# Side-chain replacements in a minibinder against a RinA family regulator

The binder covered a mostly helical surface of a RinA family phage transcriptional regulator from Bacillaceae, where nonpolar side chains lay among polar and charged ones. All structures and binding effects described here came from computation, not from measurement.

Target sequence: MYTLQEISKSKRKKLVKNIEKHLKNYNNYKVAILNLSKQLEFIATNDNLEIFKESVDDDCEFQESVDKLASELQHIKLVKDSIDISLSELTELEYKFVQYRYFKNWTIEKSALEIGYSDKALFVIRNQVMDKLLISLGSVVYM

Starting binder, 64 residues: MSEEEMERIREEFAEIISNPDSSRDEIAALIKRIFRLLPTASEEQRLILRSMFSAAIDAYLARQ

The binder faced the target with its second and third helices. In helix 2, Ile31 and Phe35 met a nonpolar patch around target Phe52. In helix 3, Arg46 and Arg50 paired with target Glu72, and Asp58 with target Lys38. Every replacement was in the binder, and each mutant was compared with the template, meaning the best design up to that point.

## p.Ala28Ser, p.Phe35Arg and p.Arg50Ile

Predicted binding was weaker for this mutant, and its placement on the target was uncertain. In the template, Phe35 sat among target Ile43, Phe52, Phe62, Ser65 and Leu69, probably a poor setting for arginine's charge. Isoleucine could not keep Arg50's salt bridge, while Ala28 had only grazed target Ile51. The three effects could not be separated.

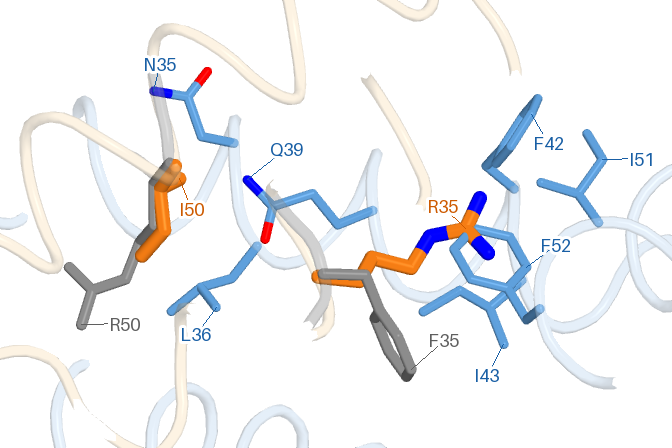
p.Phe35Arg and p.Arg50Ile overlaid on the template's pose near target Leu36, Gln39 and Phe52, with old side chains gray, new ones orange and target residues blue. In every panel, a dashed line is a polar contact in that particular model; the text counts only contacts that most of the models share.

## p.Ile31Trp, p.Pro39Thr and p.Arg50Met

These replacements were predicted to be damaging, and no reliable complex emerged. Tryptophan may have crowded target Phe42 and Phe52, where Ile31 had rested, and methionine removed a charge facing target Glu72. Pro39 had bonded to target Lys68 through its backbone, leaving threonine's effect unclear.

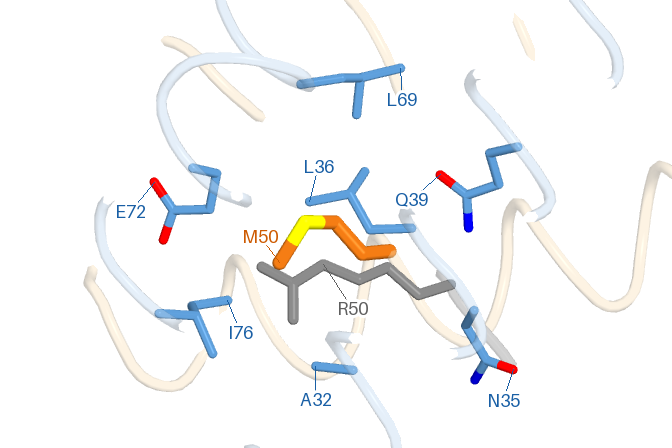
p.Arg50Met beside target Leu36, Gln39 and Glu72.

## p.Pro39Phe

This replacement was predicted to be tolerated, with no clear gain. The helix 2 backbone hydrogen bond to target Lys68 gave way to ring contacts with target Ser65, Lys68 and Leu69, and binder Arg46 no longer lay near Lys68's like charge. Gains and losses may have balanced. The template was kept.

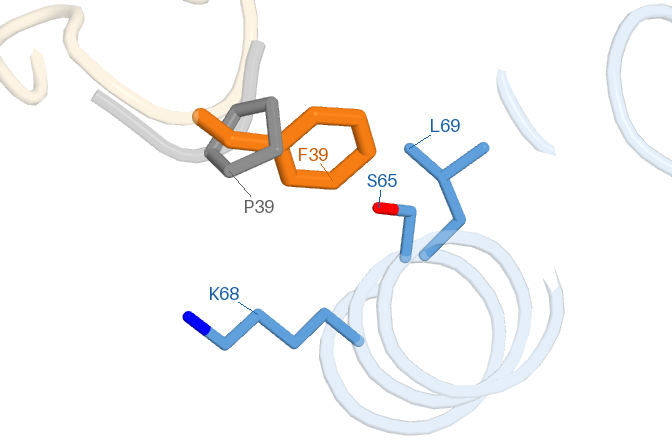
p.Pro39Phe with target Ser65, Lys68 and Leu69.

## p.Ala28Val and p.Phe35Trp

Predicted binding stayed about the same, and the pair was not adopted. Both replacements added bulk to helix 2, beside target Ile51 and in the patch around target Phe52. The modelled arrangement was too uncertain to show whether either fitted.

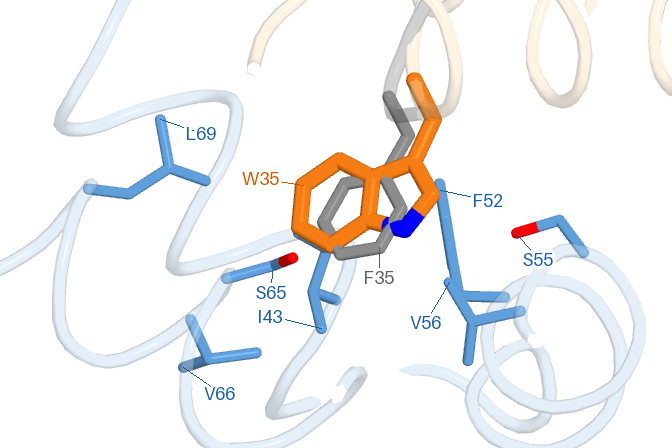
p.Phe35Trp near target Ile43, Phe52 and Leu69.

## p.Lys32Arg and p.Pro39Phe

Together these were predicted to be advantageous, and the mutant became the template. Arg32 kept lysine's salt bridge to target Glu54 and its contacts with target Ile51 and Ser55, adding a hydrogen bond to the Ile51 backbone. Phe39 again lay against target Ser65, Lys68 and Leu69. Since Phe39 alone had been neutral, the gain probably came from arginine's branched, hydrogen-bonding tip or from the combination.

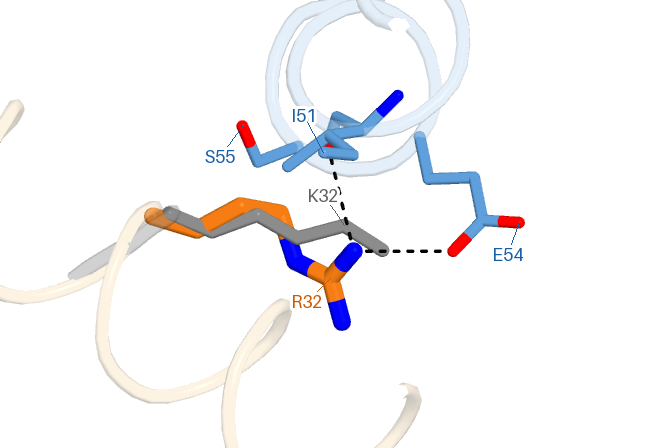
p.Lys32Arg with target Ile51, Glu54 and Ser55.

## p.Leu38His, p.Phe53Tyr and p.Tyr60Gln

Much weaker binding was predicted, with no dependable position for the binder. All three replacements added polarity: at Leu38, which had skimmed target Gln39 and Leu69; at Phe53, against target Gln39 and Phe52; and at Tyr60, against target Phe42 and Ile51. A poorer match to the nonpolar surface was a plausible cause.

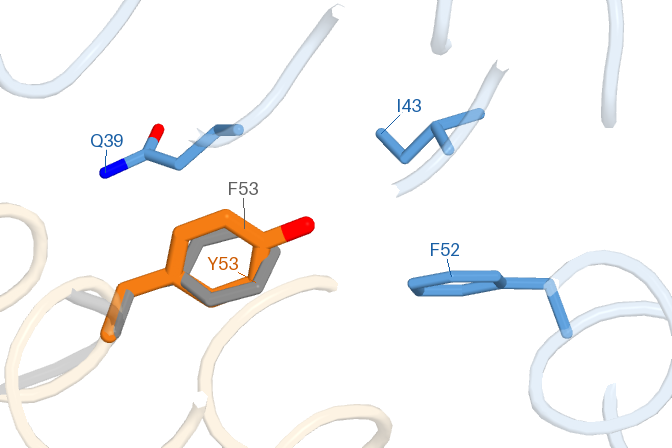
p.Phe53Tyr superimposed on the template's pose near target Gln39, Ile43 and Phe52.

## p.Leu47Glu, p.Phe53Asp and p.Asp58Tyr

This helix 3 set was predicted to be severely damaging, and its docking was unresolved. Acids replaced nonpolar side chains that had touched target Asn28, Gln39 and Phe52, while tyrosine removed the charge paired with target Lys38. Any of these could have contributed.

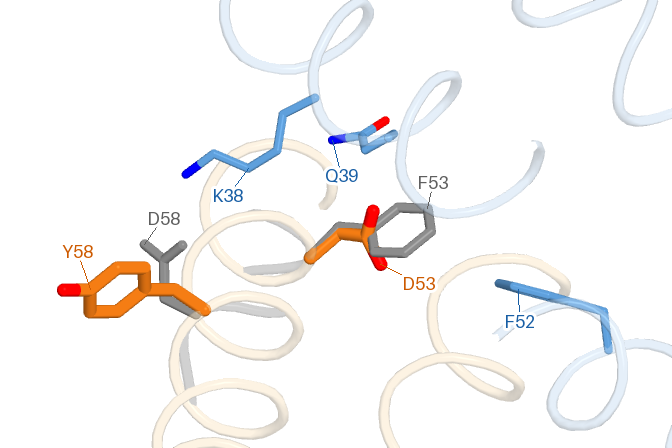
p.Phe53Asp and p.Asp58Tyr placed on the template's pose near target Lys38, Gln39 and Phe52.

## p.Arg50Trp

Predicted binding became much stronger, and this replacement was carried forward. Trp50, in helix 3, gave up the salt bridge to target Glu72 but lay against that residue and reached target Ile76. It retained contact with target Ala32 and Leu36, and its backbone still bonded to target Gln39. Binder Ser54 also gained a hydrogen bond to Gln39.

The broad indole ring probably filled this largely nonpolar site better than arginine. Isoleucine and methionine had brought no benefit here, but both were smaller and had come with other replacements.

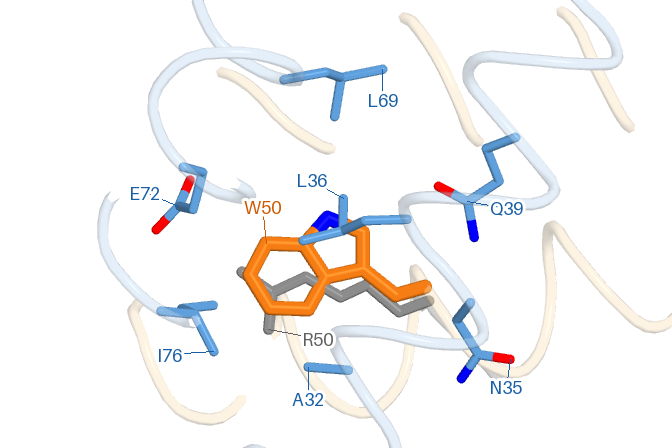
p.Arg50Trp among target Ala32, Leu36, Glu72 and Ile76.

## p.Arg32Val and p.Phe53Ser

The pair sharply weakened predicted binding. Val32 touched target Phe52 and Ser55 but lacked arginine's bonds to target Glu54 and the Ile51 backbone. Ser53 scarcely reached target Gln39, which also lost its hydrogen bonds to binder Trp50 and Ser54. Shortening both side chains apparently loosened the grip of both helices.

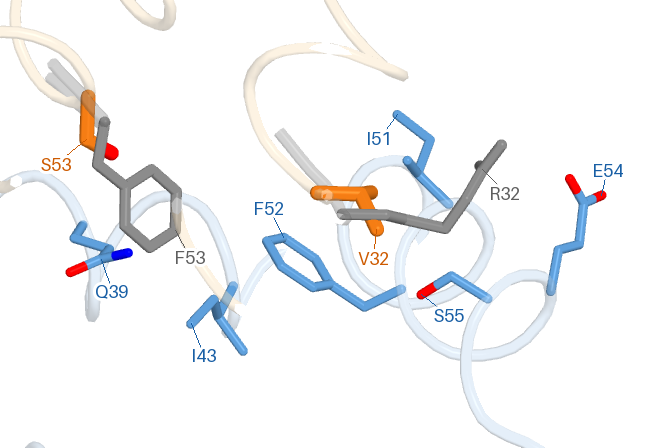
p.Arg32Val and p.Phe53Ser near target Gln39, Ile51, Phe52 and Glu54.

## p.Phe39Leu and p.Leu47Pro

This mutant was predicted to bind far more weakly. Leu39 stayed against target Ser65 but traded the ring's contact with target Lys68 for a backbone hydrogen bond. Pro47 lost leucine's contact with target Asn28 and, lacking a backbone amide hydrogen, may have distorted helix 3.

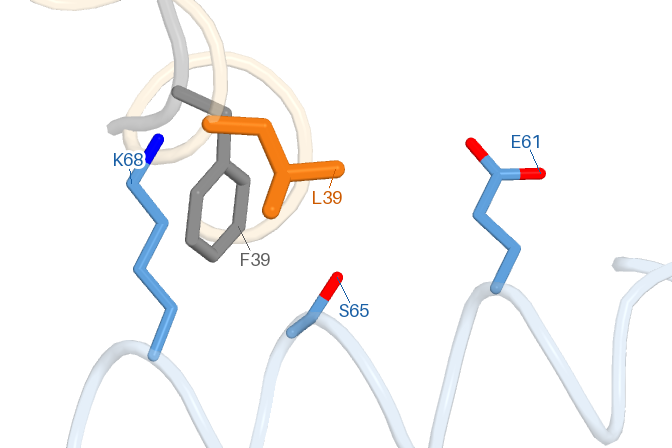
p.Phe39Leu beside target Glu61, Ser65 and Lys68.

## p.Ile31Met

Methionine was predicted to be tolerated but was not retained. It kept isoleucine's contacts with target Phe42 and Phe52 and lost that with target Ile51, while hydrogen bonds around target Gln39 rearranged. Either medium-sized nonpolar side chain seemed to suit this helix 2 position.

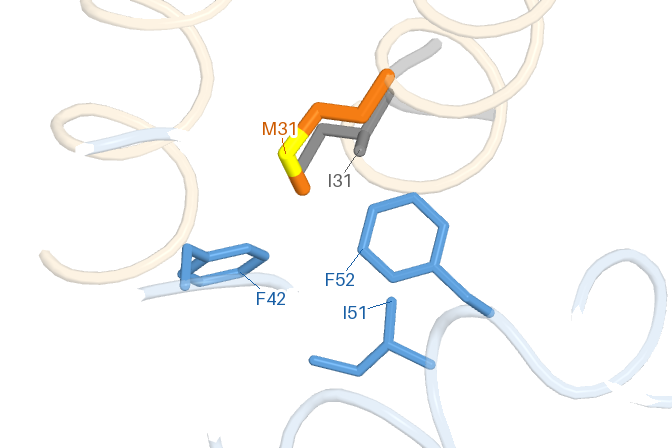
p.Ile31Met with target Phe42, Ile51 and Phe52.

## p.Phe35Trp

On its own, this replacement was predicted to be strongly damaging. Trp35 still met target Ile43, Phe52, Phe62 and Ser65 but lost Leu69. Binder Arg32 and Ser54 lost hydrogen bonds to target Ile51 and Gln39, suggesting that the larger ring shifted the binder. Its earlier neutral showing had involved Val28, a different template and an uncertain structure, so the cost may have depended on context.

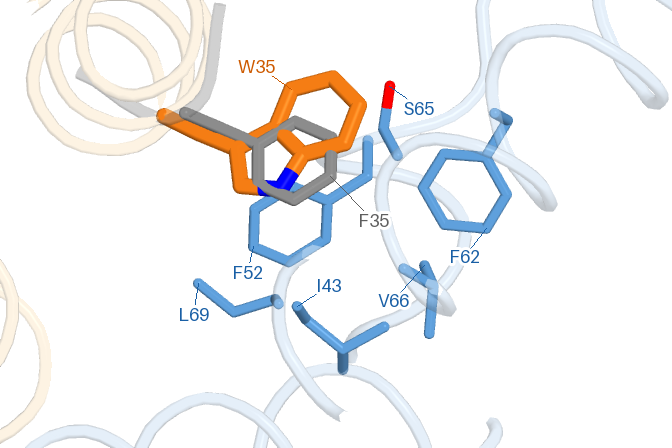
p.Phe35Trp among target Ile43, Phe52, Phe62 and Leu69.

## p.Glu43Leu, p.Leu47Phe and p.Ser51Gly

Stronger binding was predicted for this helix 3 mutant, which became the template. Where Leu47 had met only target Asn28, Phe47 spread across target Asn25, Asn28, Tyr29 and Ala32. Position 43 exchanged a faint contact with target Lys21 for faint ones with target Asn25 and Glu72, and Gly51 gave up serine's hydrogen bond to target Asn35. The ring's wider coverage offered an explanation, but no replacement was tested alone.

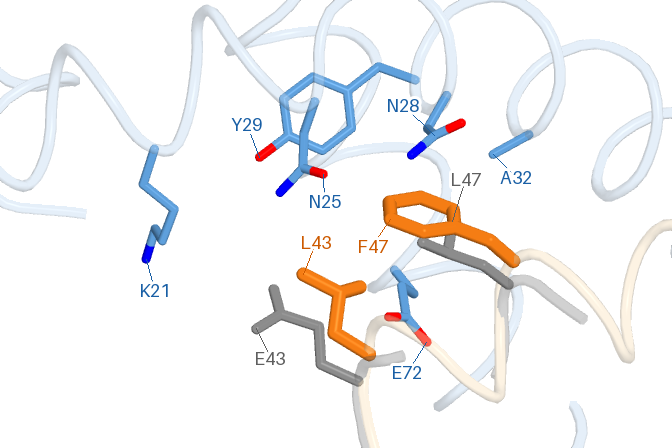
p.Leu47Phe and p.Glu43Leu near target Asn25, Asn28, Tyr29 and Ala32.

## p.Arg36Phe and p.Arg46Lys

These two were predicted to be damaging. Phe36 touched target Ser55 and Val56 but lost arginine's hydrogen bond to the Ser55 backbone. Lys46 preserved the salt bridge to target Glu72, while binder Ser54 lost its bond to target Gln39. These modest shifts did not reveal which replacement was responsible.

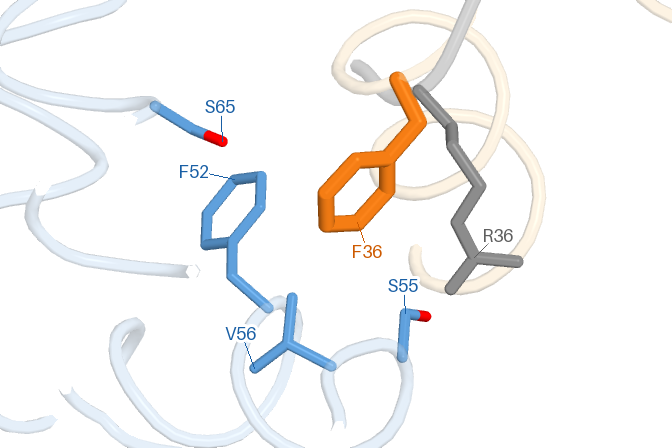
p.Arg36Phe beside target Phe52, Ser55 and Val56.

## p.Arg36Gln and p.Phe39Tyr

Predicted binding hardly changed, so the template stood. Gln36 made no lasting contact, showing that Arg36's bond to target Ser55 was dispensable in this setting. Tyr39 left target Lys68 and Leu69 but hydrogen-bonded to target Ser65 and the Glu61 backbone, which may have compensated.

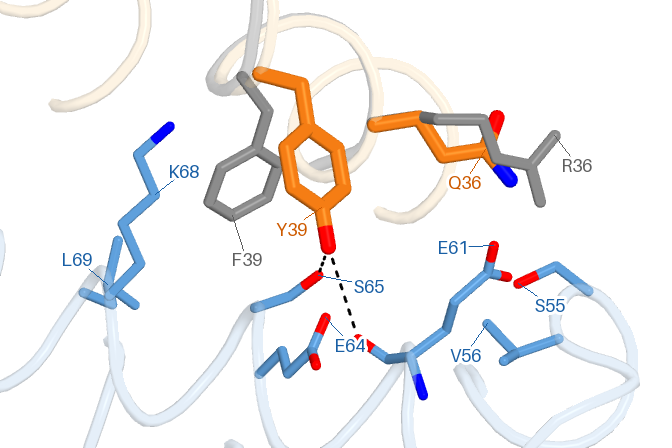
p.Phe39Tyr and p.Arg36Gln near target Ser55, Glu61, Ser65 and Lys68.

## p.Leu43His, p.Phe47Tyr and p.Tyr60Ile

The prediction here was weaker binding. His43 lost leucine's marginal contacts, Tyr47 kept target Asn28 and Ala32 but left Asn25 and Tyr29, and Ile60 kept target Phe42 but left Ile51. Reduced coverage toward both ends of helix 3 may have accounted for the decline.

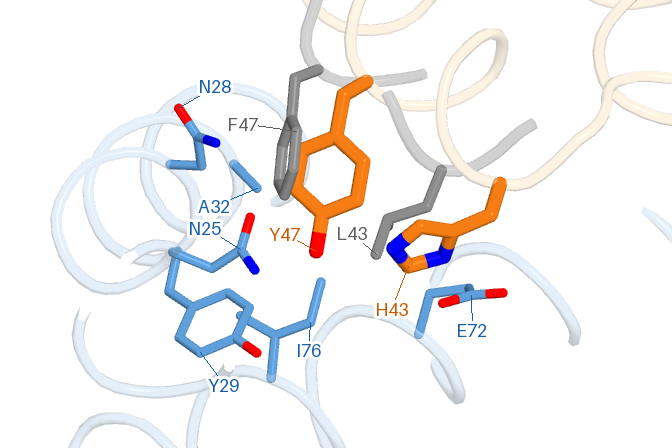
p.Phe47Tyr and p.Leu43His near target Asn25, Asn28, Tyr29 and Ala32.

## p.Asp58Asn and p.Tyr60Trp

This pair was predicted to be damaging. Asn58 reduced the salt bridge with target Lys38 to a hydrogen bond. Trp60 reached the same target residues as tyrosine, Phe42 and Ile51, but binder Ile31 moved off Phe42. The lost charge, the added bulk or both could have mattered.

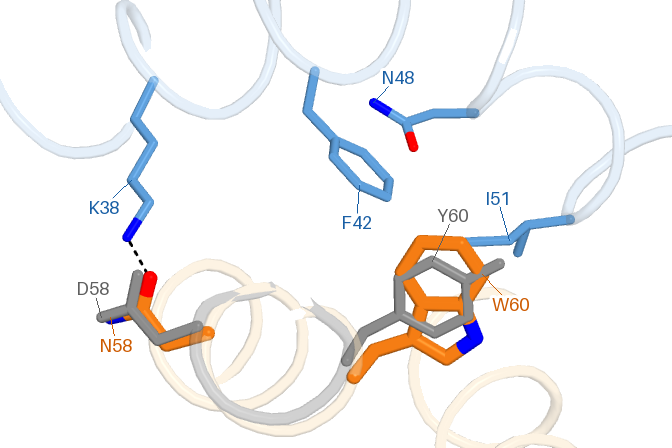
p.Tyr60Trp and p.Asp58Asn with target Lys38, Phe42 and Ile51.

## p.Arg32Asn and p.Ser54Thr

Both together were predicted to be tolerated, without displacing the template. Asn32 lost the bonds to target Glu54 and the Ile51 backbone, but touched target Ile51 and Phe52 and hydrogen-bonded to target Ser55. Thr54 preserved serine's hydrogen bonds to target Asn35 and Gln39. Other polar contacts could apparently stand in for those of Arg32.

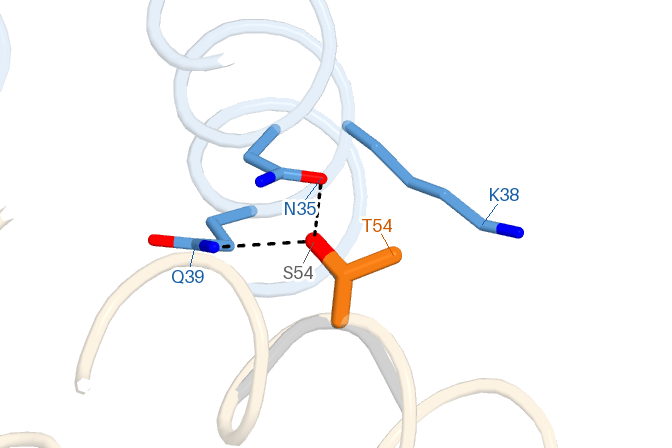
p.Ser54Thr with target Asn35, Lys38 and Gln39.

## p.Phe35Gln and p.Ser54Ala

Predicted binding fell steeply. Gln35 hydrogen-bonded to target Ser65 and still touched Phe52, but lost target Ile43, Phe62 and Leu69. Ala54 had no hydroxyl to offer target Asn35 and Gln39. The new bond probably could not repay the combined loss of nonpolar contact and hydrogen bonding.

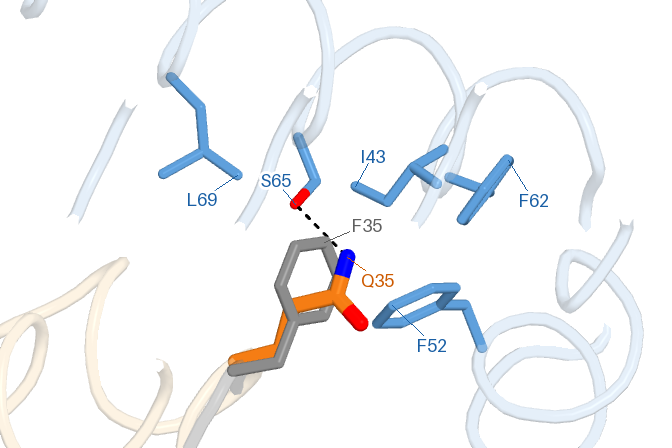
p.Phe35Gln among target Ile43, Phe52, Phe62, Ser65 and Leu69.

## The final design and the target's preferences

The best design carried p.Lys32Arg, p.Pro39Phe, p.Glu43Leu, p.Leu47Phe, p.Arg50Trp and p.Ser51Gly. Its predicted binding was much stronger than the starting binder's, and its interface was modelled with confidence.

Final sequence: MSEEEMERIREEFAEIISNPDSSRDEIAALIRRIFRLLFTASLEQRFILWGMFSAAIDAYLARQ

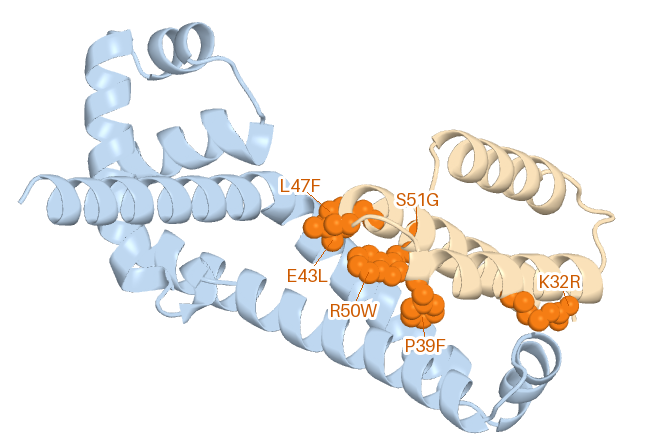
The final complex, with the target pale blue, the binder pale orange and side chains that differ from the start as orange spheres.

The predictions favored aromatic side chains matched in size to their sites. The clearest cases were binder Trp50, between target Leu36 and Ile76, and binder Phe35, in the patch formed by target Ile43, Phe52, Phe62 and Leu69. Evidence from combined replacements also supported binder Phe47 against target Tyr29, Phe53 against target Gln39 and Phe52, and Tyr60 against target Phe42 and Ile51. Binder position 31 accepted isoleucine or methionine, and position 39 accepted a phenylalanine or tyrosine ring.

Around these, the predictions favored polar partners: a hydrogen-bonding side chain at binder position 32, a small hydroxyl at 54 for target Asn35 and Gln39, an acid at 58 for target Lys38, and arginine at 46 for target Glu72. They argued against extra bulk or polarity at binder position 35, small or charged residues at 53, and proline at 47, although most of these warnings came from mutants with several replacements.